# Shaping an antibody against a Microbispora Fur family regulator

How does an antibody hold a surface that mixes small, greasy side chains with charges of both signs? The site on this Fur family transcriptional regulator from Microbispora poses that problem. An arginine sits near helical alanines and valine, while a neighbouring loop exposes an aspartate and polar backbone.

Target sequence: MAGEAGTRMREAGLRVTRPRVAVIGALEAMRGHHTADEVHAHLARNDVALPRTSVYNSLTALADAGLVMRADVGRGAIVYEVAETWHHHFVCGRCGGVSDVACLAGARPCLTPGEDVGAVDEAQVVFRGTCRRCLDADGGGDTAHEH

Starting antibody Fv: VH: QVQLQESGPGLVAPSQSLSITCTVSGFSFTDYSINWVRQPPGKGLEWLGMISYSGSTYYNSALKSRLSISKDNSKSQVFLKMNSLHTDDTARYYCARSDGGSMDYWGQGTTVTVSS VL: DIVLTQSPASLSASVGETVTITCRASGNVHKNLAWYQQKQGKSPQLLVYYADLLEDGVPSRFSGSGSGTQYSLKINSLQPDDFGSYYCQHYYNGHTFGGGTKLEIK

Co-folded model of the target and the binder:
Amino acid sequence: MAGEAGTRMREAGLRVTRPRVAVIGALEAMRGHHTADEVHAHLARNDVALPRTSVYNSLTALADAGLVMRADVGRGAIVYEVAETWHHHFVCGRCGGVSDVACLAGARPCLTPGEDVGAVDEAQVVFRGTCRRCLDADGGGDTAHEH
Amino acid sequence: QVQLQESGPGLVAPSQSLSITCTVSGFSFTDYSINWVRQPPGKGLEWLGMISYSGSTYYNSALKSRLSISKDNSKSQVFLKMNSLHTDDTARYYCARSDGGSMDYWGQGTTVTVSS
Amino acid sequence: DIVLTQSPASLSASVGETVTITCRASGNVHKNLAWYQQKQGKSPQLLVYYADLLEDGVPSRFSGSGSGTQYSLKINSLQPDDFGSYYCQHYYNGHTFGGGTKLEIK
């Protein structure tokens, strides 16, 4: 089996399957940060009918293998993205929008636990607040936010 | 082993309805969609529609007023119905499965001739 | 509706040659594009999916490429068994086949 996505999956120890290819392709087409339900809805809108469990299992496998980035952004929401560089996230409390925030240290993890809690595989920072668009809208009306 | 087999009427009169059955084996409907594709003699392939694992149906927009796709999970069968036939509907009709948009296994097809 | 324009409509080539068939989409299909081979009298067979992934069992002399609206199927070292028709098909916001390319061996 040839192809860039197939090569990357095999190098990461993943079997190349059509559901996994469809899911990573959806993330590349959608860009930005998306929940499993949003990926599932995108595929369905484009006449690619995959079971929700196939979408979830594919996202999990791709994230565990490092081919997509997984982030817990609160309220039980896990989002996925295809990203070139490590970064942090900002979550708007008003609109729910998620955006990237550069890691000023330039590497991960940016933080080290103060006590020996075990082997640390990852650390994430989530900034929560009110985005510029929502702040600007306080005087009049709703505006769309970056996803 | 994955298999799909079409069964249809062969000859049908214009203005009548066409019914074709796709019988499948070697895989579960819960993981795959079944597509219908036709090919008029000497012509190219035309996608007609599909029925998903969940029973949702999708149709070629140009033909959807005449098409109906259904399935019977207990018999492992998918059905294509096309109403108001014209001689232009003469074609070989295929069923094919998909699980990510592309169609990896196809039946042998069945020829339907629409003629008076 | 996304329309696929496949070219050439027909092609003659000798055994051992390399041929390329193209497929242009009227809108971005985001690599959701497959290639099928249909030998005379037989069902289509999947060759390539997601623009460049080779289906299991397909000889490595076949390859797909492309992104956005421009896609290609390349056949290296053409064999007598390769003659027949080739179709591209997208599966992004609908499903449509290209018009086909008939490959004839000289």

Everything said here about structure and binding comes from computed predictions, not measurements. H: and L: mark the antibody's heavy and light chains, and residues without a prefix belong to the target. Numbering runs sequentially along each chain. Each step makes swaps in the parent sequence, the best design so far.

## Step 1

Problem: H:Tyr53 lies against target Ala49, Leu50 and Pro51, hydrogen bonding to the Leu50 backbone. H:Tyr58 rests on Asp47, and H:Gly100 grazes Ala22, Val48 and Leu50. Is the variant with H:Tyr53Val, H:Tyr58Val and H:Gly100Ala worth pursuing for binding?

Solution: Yes, it is predicted to bind better and becomes the parent sequence. H:Val53 only brushes Leu50 and Pro51, H:Val58 still meets Asp47, and L:His95 loses its bond to the Asp47 backbone. H:Ala100 now presses on Arg18, and H:Ser102 hydrogen bonds to it. Closer enclosure of that arginine may outweigh the losses, though no swap is tested alone.

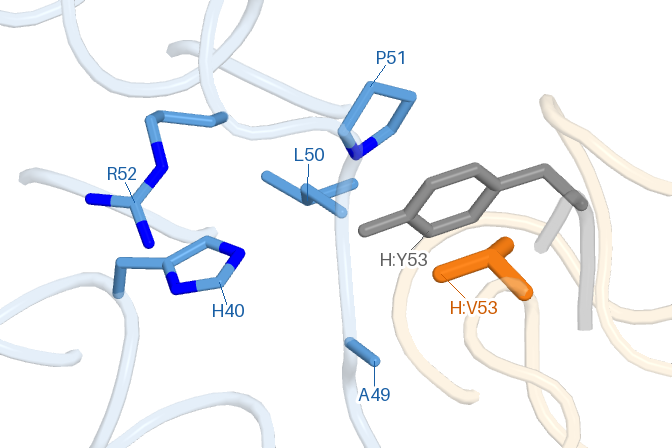
H:Tyr53Val near target Ala49, Leu50 and Pro51, with the old side chain gray, the new one orange and target residues blue. Here and below, any dashes link polar atoms that lie close in one sampled model; the discussion ignores those that don't recur across predictions.

## Step 2

Problem: H:Gly101 skims target Val48, and the framework residue L:Tyr49 leans on Arg18. How does H:Gly101Asp with L:Tyr49Ala look for binding?

Solution: Poor; predicted binding deteriorates sharply, so the parent stays. No reliable pose emerges. Alanine removes a ring that can shelter arginine, while aspartate brings charge toward a nonpolar valine. Either could be responsible.

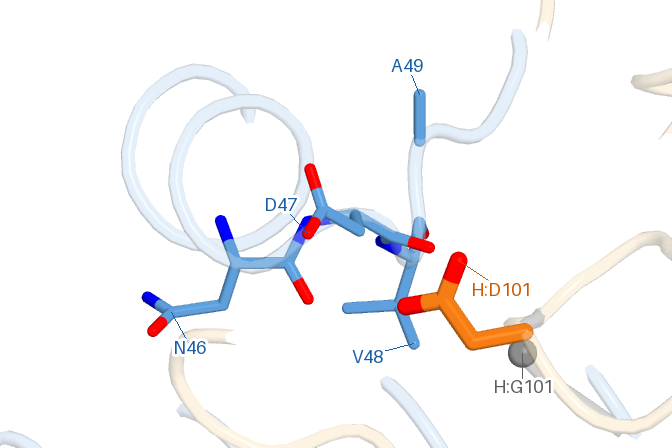
H:Gly101Asp laid onto the parent's pose, near target Asn46, Asp47, Val48 and Ala49.

## Step 3

Problem: H:Asp104 sits against target Arg18, and L:Tyr91 against Val48. Do H:Asp104Glu and L:Tyr91Ser sacrifice binding strength?

Solution: Yes, much of the predicted strength is sacrificed, and both are dropped. The antibody cannot be placed with confidence. Glutamate keeps the charge but may overreach, and serine probably leaves Val48 less covered.

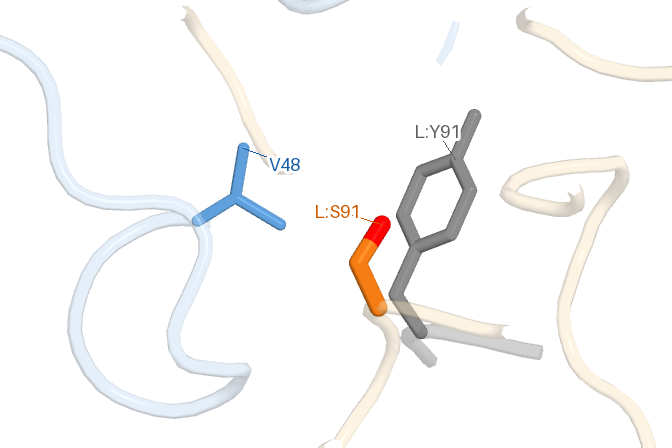
L:Tyr91Ser beside target Val48.

## Step 4

Problem: H:Met50 contacts target Asp47, L:Glu55 forms a salt bridge with Arg18, and L:Asn93 brushes Arg45, Asn46 and Asp47. Would H:Met50Ile, L:Glu55Arg and L:Asn93Gln make a stronger or a weaker candidate?

Solution: Neither; it seems equivalent in the prediction, and the parent stays. H:Ile50 and L:Arg55 hardly reach their partners, H:Ser102 loses its bond to Arg18, and H:Arg97 sits near that like charge. L:Gln93 gains a backbone hydrogen bond to Asn46. Either the changes offset one another, or this salt bridge contributes little.

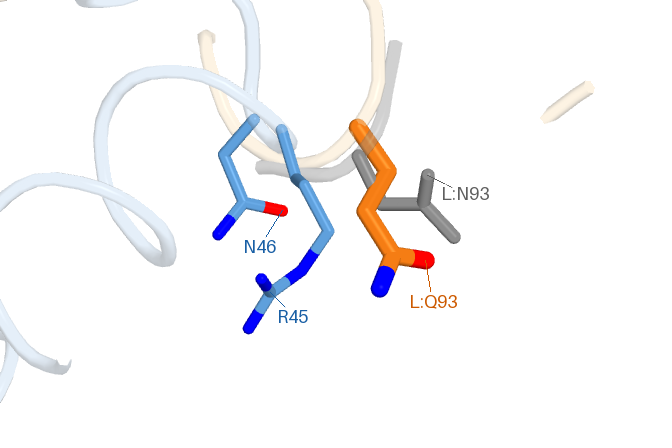
L:Asn93Gln beside target Arg45 and Asn46.

## Step 5

Problem: H:Ser102 hydrogen bonds to target Arg18, L:Tyr92 rests on Asn46, and L:Asn93 skims Arg45 through Asp47. Are H:Ser102Thr, L:Tyr92Asp and L:Asn93Phe worth pursuing?

Solution: Not for binding; the prediction is about unchanged, so none is kept. H:Thr102 only grazes Arg18, L:Asp92 has no lasting contact, and L:Phe93 takes over against Asn46. Elsewhere, contacts with Pro19 and Val21 appear as those with Gly25, Glu28 and Ala29 fade. One ring may be standing in for its neighbour.

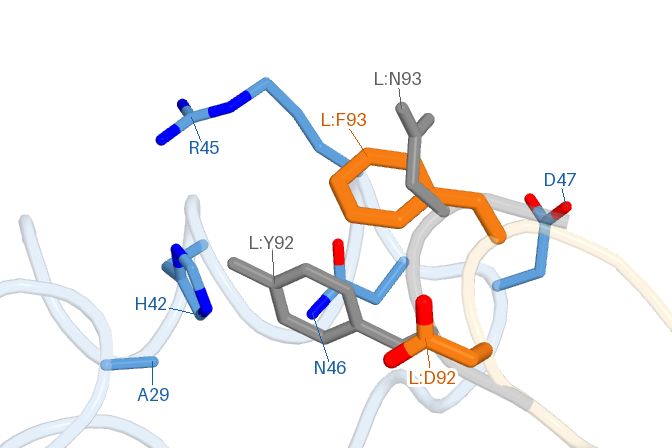
L:Asn93Phe and L:Tyr92Asp near target His42, Arg45, Asn46 and Asp47.

## Step 6

Problem: H:Asp99 lies against target Arg18, while L:Lys31 has no steady partner. How does H:Asp99Glu with L:Lys31Asn look for binding?

Solution: Promising: predicted binding improves, and this becomes the parent sequence. H:Glu99 reaches both Arg18 and Pro19. L:Asn31 settles on Ala2, as does L:Tyr50, which gives up a hydrogen bond to Glu28. The longer acid and the shorter, neutral amide may each fit their surroundings better.

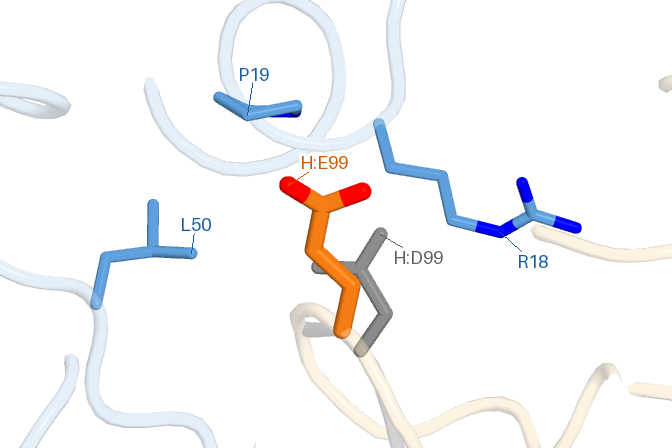
H:Asp99Glu near target Arg18, Pro19 and Leu50.

## Step 7

Problem: H:Ser52 just reaches target Ala49, and L:Tyr50 covers Ala2 and Val21. Do H:Ser52Ala and L:Tyr50Leu sacrifice binding strength?

Solution: Yes, predicted strength falls steeply, and the parent stays. There is no dependable pose. Leucine is nonpolar but may not span the patch as a flat ring does. The lost serine hydroxyl could also matter.

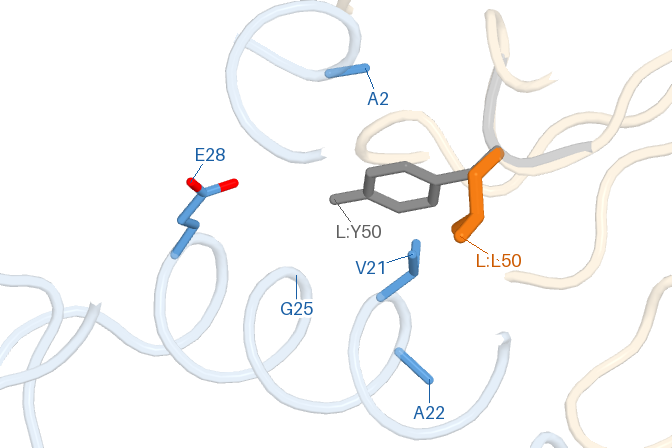
L:Tyr50Leu laid onto the parent's pose, near target Ala2, Val21, Gly25 and Glu28.

## Step 8

Problem: H:Ser33 grazes target Ala49, and L:Asn93 bonds backbone to backbone with Asn46. Would H:Ser33Asp with L:Asn93Thr be a stronger or a weaker candidate?

Solution: Much weaker, the prediction suggests, so it is set aside. Both positions keep their contacts, and H:Ala100 gains packing on Arg18, but H:Val53 loses the hold it has on Ala49 and Leu50 in the parent. An unpaired charge beside this nonpolar stretch may be costly, although the contacts hardly explain so large a drop.

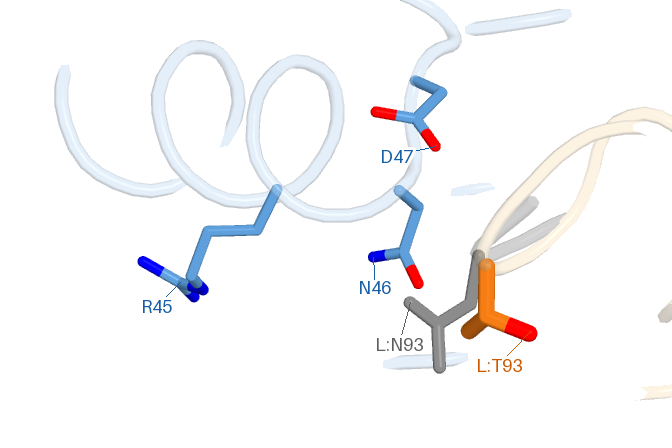
L:Asn93Thr near target Arg45, Asn46 and Asp47.

## Step 9

Problem: L:Tyr92 rests on target Asn46, and L:Gly94 makes a backbone hydrogen bond to Asp47. Is L:Tyr92Phe with L:Gly94Ala worth pursuing?

Solution: Not for binding, which is predicted to stay about level, so the parent remains. L:Phe92 and L:Ala94 make only glancing contact with those partners. The original interactions appear to add little in this parent.

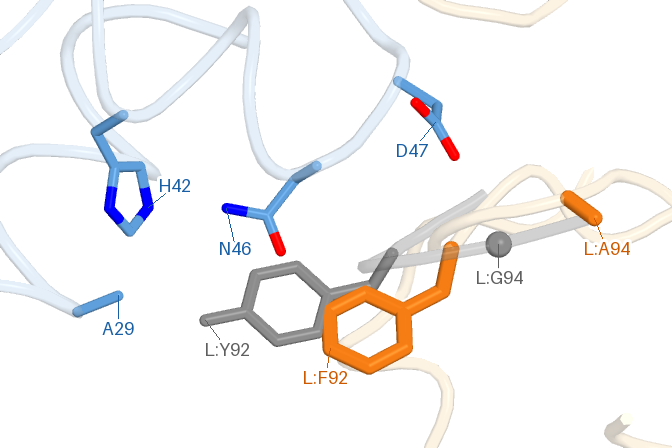
L:Tyr92Phe and L:Gly94Ala near target His42, Asn46 and Asp47.

## Step 10

Problem: H:Val58 contacts target Asp47. L:Asp52 touches Ala2 and hydrogen bonds to the Gly3 backbone, while L:Asn93 bonds to the Asn46 backbone. How do H:Val58Tyr, L:Asp52Tyr and L:Asn93Phe look for binding?

Solution: Poor; modelled binding deteriorates, and the swaps are discarded. H:Tyr58 still meets Asp47, and L:Phe93 keeps a backbone bond while spreading over His42, Arg45 and Asn46. L:Tyr52, however, merely skims Glu4 through Gly6. Aspartate suits the exposed backbone amides at the start of a helix, so its loss is a plausible cause.

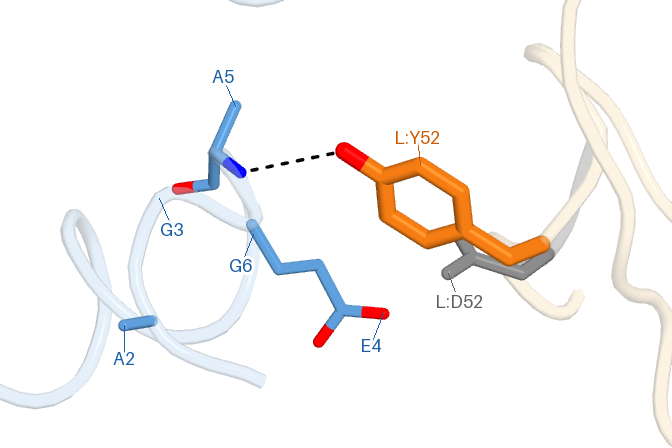
L:Asp52Tyr beside target Ala2 through Gly6.

## Step 11

Problem: H:Ser102 hydrogen bonds to target Arg18, and L:Asn93 holds Asn46 backbone to backbone. Do H:Ser102Thr and L:Asn93Gly sacrifice binding strength?

Solution: No, predicted strength improves, giving a new parent sequence. L:Gly93 keeps the backbone bond. H:Thr102 only brushes Arg18, but H:Glu99 gains a salt bridge to it and H:Ala100 packs against it, despite H:Arg97 nearby. L:Tyr91 lets go of Val48, and L:Gly94 loses its bond to Asp47. Glycine's flexibility may let the loops settle, though threonine may share the credit.

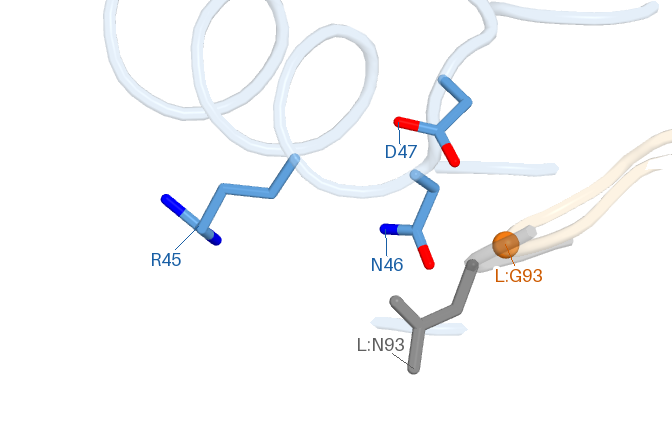
L:Asn93Gly near target Arg45, Asn46 and Asp47.

## Step 12

Problem: L:Tyr49 leans on target Arg18, and L:Leu53 on Val16 and Val21. Would L:Tyr49Phe with L:Leu53Arg be a stronger or a weaker candidate?

Solution: Weaker, it seems from the prediction, and the parent stays. L:Phe49 still meets Arg18. L:Arg53 lies on Gly6 and Val16, leaving Val21 and approaching the like charge of Arg10. L:Tyr92 also loses His42, Asn46 and Val48. Repulsion and poorer nonpolar packing are likely causes, although the missing hydroxyl may contribute.

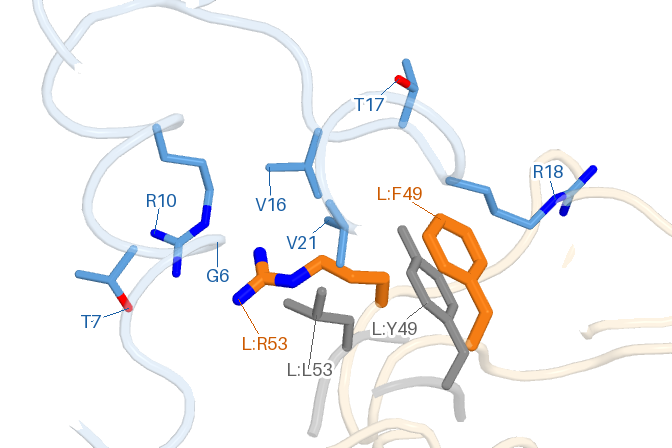
L:Leu53Arg and L:Tyr49Phe near target Arg10, Val16, Arg18 and Val21.

## Step 13

Problem: H:Ala100 and H:Asp104 both press on target Arg18, the aspartate forming a salt bridge. Is H:Ala100Arg with H:Asp104Asn worth pursuing?

Solution: No, it is predicted to bind far worse and is dropped. No trustworthy pose remains. Adding a bulky positive side chain while removing a negative one probably makes this pocket inhospitable to Arg18.

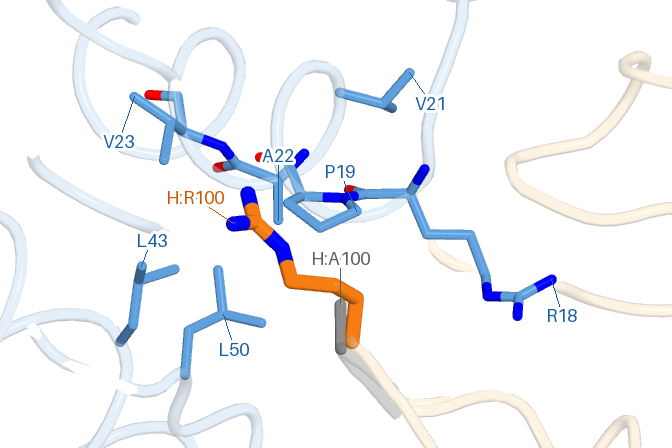
H:Ala100Arg laid onto the parent's pose, near target Arg18, Pro19, Ala22 and Leu50.

## Step 14

Problem: H:Ala100 contacts target Arg18. L:Asn31 and L:Asp52 touch Ala2, and the aspartate bonds to the Gly3 backbone. How do H:Ala100Gly, L:Asn31Phe and L:Asp52Glu look for binding?

Solution: Poor; computed binding deteriorates greatly, so the parent stands. H:Gly100 leaves Arg18 and only grazes Ala22, Val48 and Leu50. L:Phe31 covers Ala2 and Gly3, while L:Glu52 touches Gly3 without the hydrogen bond. H:Val53 and L:Tyr92 also lose contacts. The alanine methyl and the short reach of aspartate may both matter.

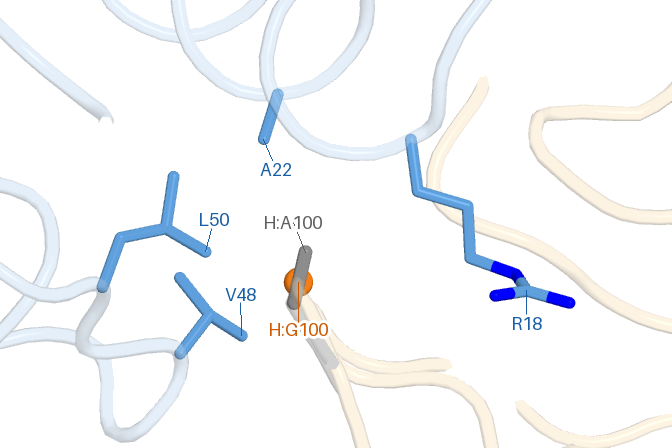
H:Ala100Gly near target Arg18, Ala22, Val48 and Leu50.

## Step 15

Problem: H:Thr102 brushes target Arg18, L:Tyr50 covers Val21, and L:Leu53 covers Val16 and Val21. Do H:Thr102Ser, L:Tyr50Arg and L:Leu53Ala sacrifice binding strength?

Solution: Yes, predicted strength is sacrificed, and none is kept. H:Ser102 still only brushes Arg18, and L:Arg50 keeps Val21, but L:Ala53 scarcely reaches Val16. L:Tyr49 gains Thr17, while H:Ala100 loses Arg18 and L:Tyr92 loses His42 and Asn46. Thinner nonpolar cover over the valines is a reasonable explanation.

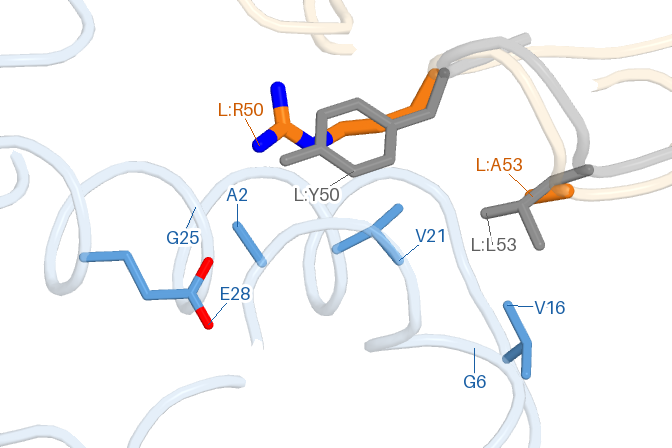
L:Tyr50Arg and L:Leu53Ala near target Val16, Val21, Gly25 and Glu28.

## Step 16

Problem: H:Val58 rests on target Asp47, and L:Tyr49 on Arg18. Would H:Val58Leu with L:Tyr49Met be a stronger or a weaker candidate?

Solution: Far weaker, by prediction, so the parent is retained. The pose becomes uncertain. Flexible methionine may be a poor substitute for a flat ring beside arginine, though leucine's part is unresolved.

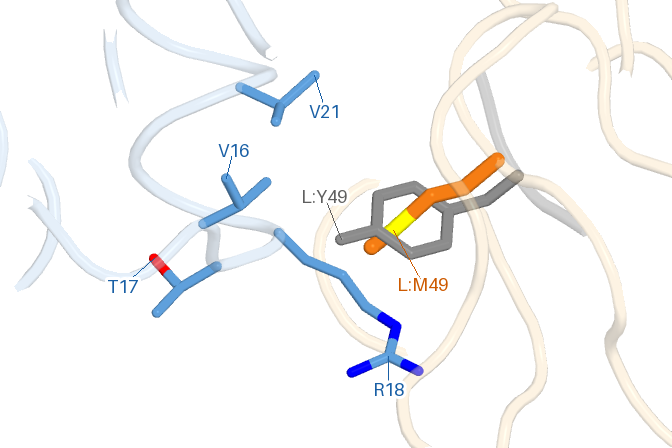
L:Tyr49Met near target Val16, Thr17, Arg18 and Val21.

## Step 17

Problem: H:Asp104 forms a salt bridge with target Arg18, and L:Tyr49 lies against the same arginine. Is H:Asp104Asn with L:Tyr49Leu worth pursuing?

Solution: No, it is expected to bind far worse, and the parent stays. No convincing pose is found. Arg18 is offered neither the charge nor the ring, and either loss could explain the result.

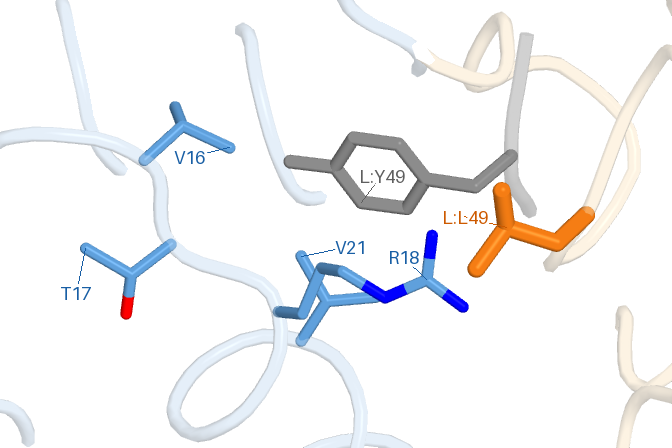
L:Tyr49Leu near target Val16, Thr17, Arg18 and Val21.

## What this target wants

The best design comes from step 11 and carries H:Tyr53Val, H:Tyr58Val, H:Asp99Glu, H:Gly100Ala, H:Ser102Thr, L:Lys31Asn and L:Asn93Gly. It is predicted to bind far better than the starting antibody, with a confidently modelled interface.

Final sequence: VH: QVQLQESGPGLVAPSQSLSITCTVSGFSFTDYSINWVRQPPGKGLEWLGMISVSGSTVYNSALKSRLSISKDNSKSQVFLKMNSLHTDDTARYYCARSEAGTMDYWGQGTTVTVSS VL: DIVLTQSPASLSASVGETVTITCRASGNVHNNLAWYQQKQGKSPQLLVYYADLLEDGVPSRFSGSGSGTQYSLKINSLQPDDFGSYYCQHYYGGHTFGGGTKLEIK

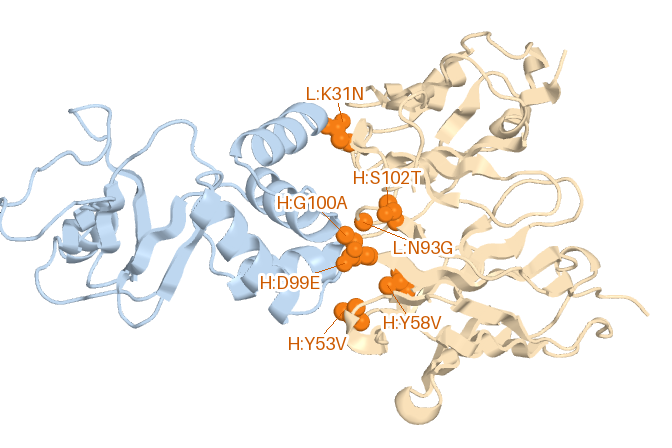
The whole final complex, with the target pale blue, the antibody pale orange and side chains that differ from the start as orange spheres.

Because swaps come in groups, the preferences at individual positions are inferences. Above all, the predictions favor enclosing target Arg18 with the acids H:Glu99 and H:Asp104, the small H:Ala100 and the aromatic L:Tyr49. L:Glu55 adds a salt bridge that seems more dispensable.

They also favor nonpolar cover for Val16 and Val21 from L:Leu53 and L:Tyr50, with the short, polar L:Asn31 and L:Asp52 at Ala2 and Gly3. Along Asn46 through Pro51, they favor compact valines at H:53 and H:58, alongside H:Met50. L:Gly93 supplies a backbone bond to Asn46, and L:Tyr92 reaches His42, although these positions tolerate some variety.

The predictions argue against removing the ring at L:49 or changing H:Asp104, since every variant that does so loses its pose. They also discourage replacing L:Tyr50, L:Asp52 or L:Leu53, crowding Arg18 at H:100, bringing positive charge toward Arg10, and placing acids beside Val48 or Ala49.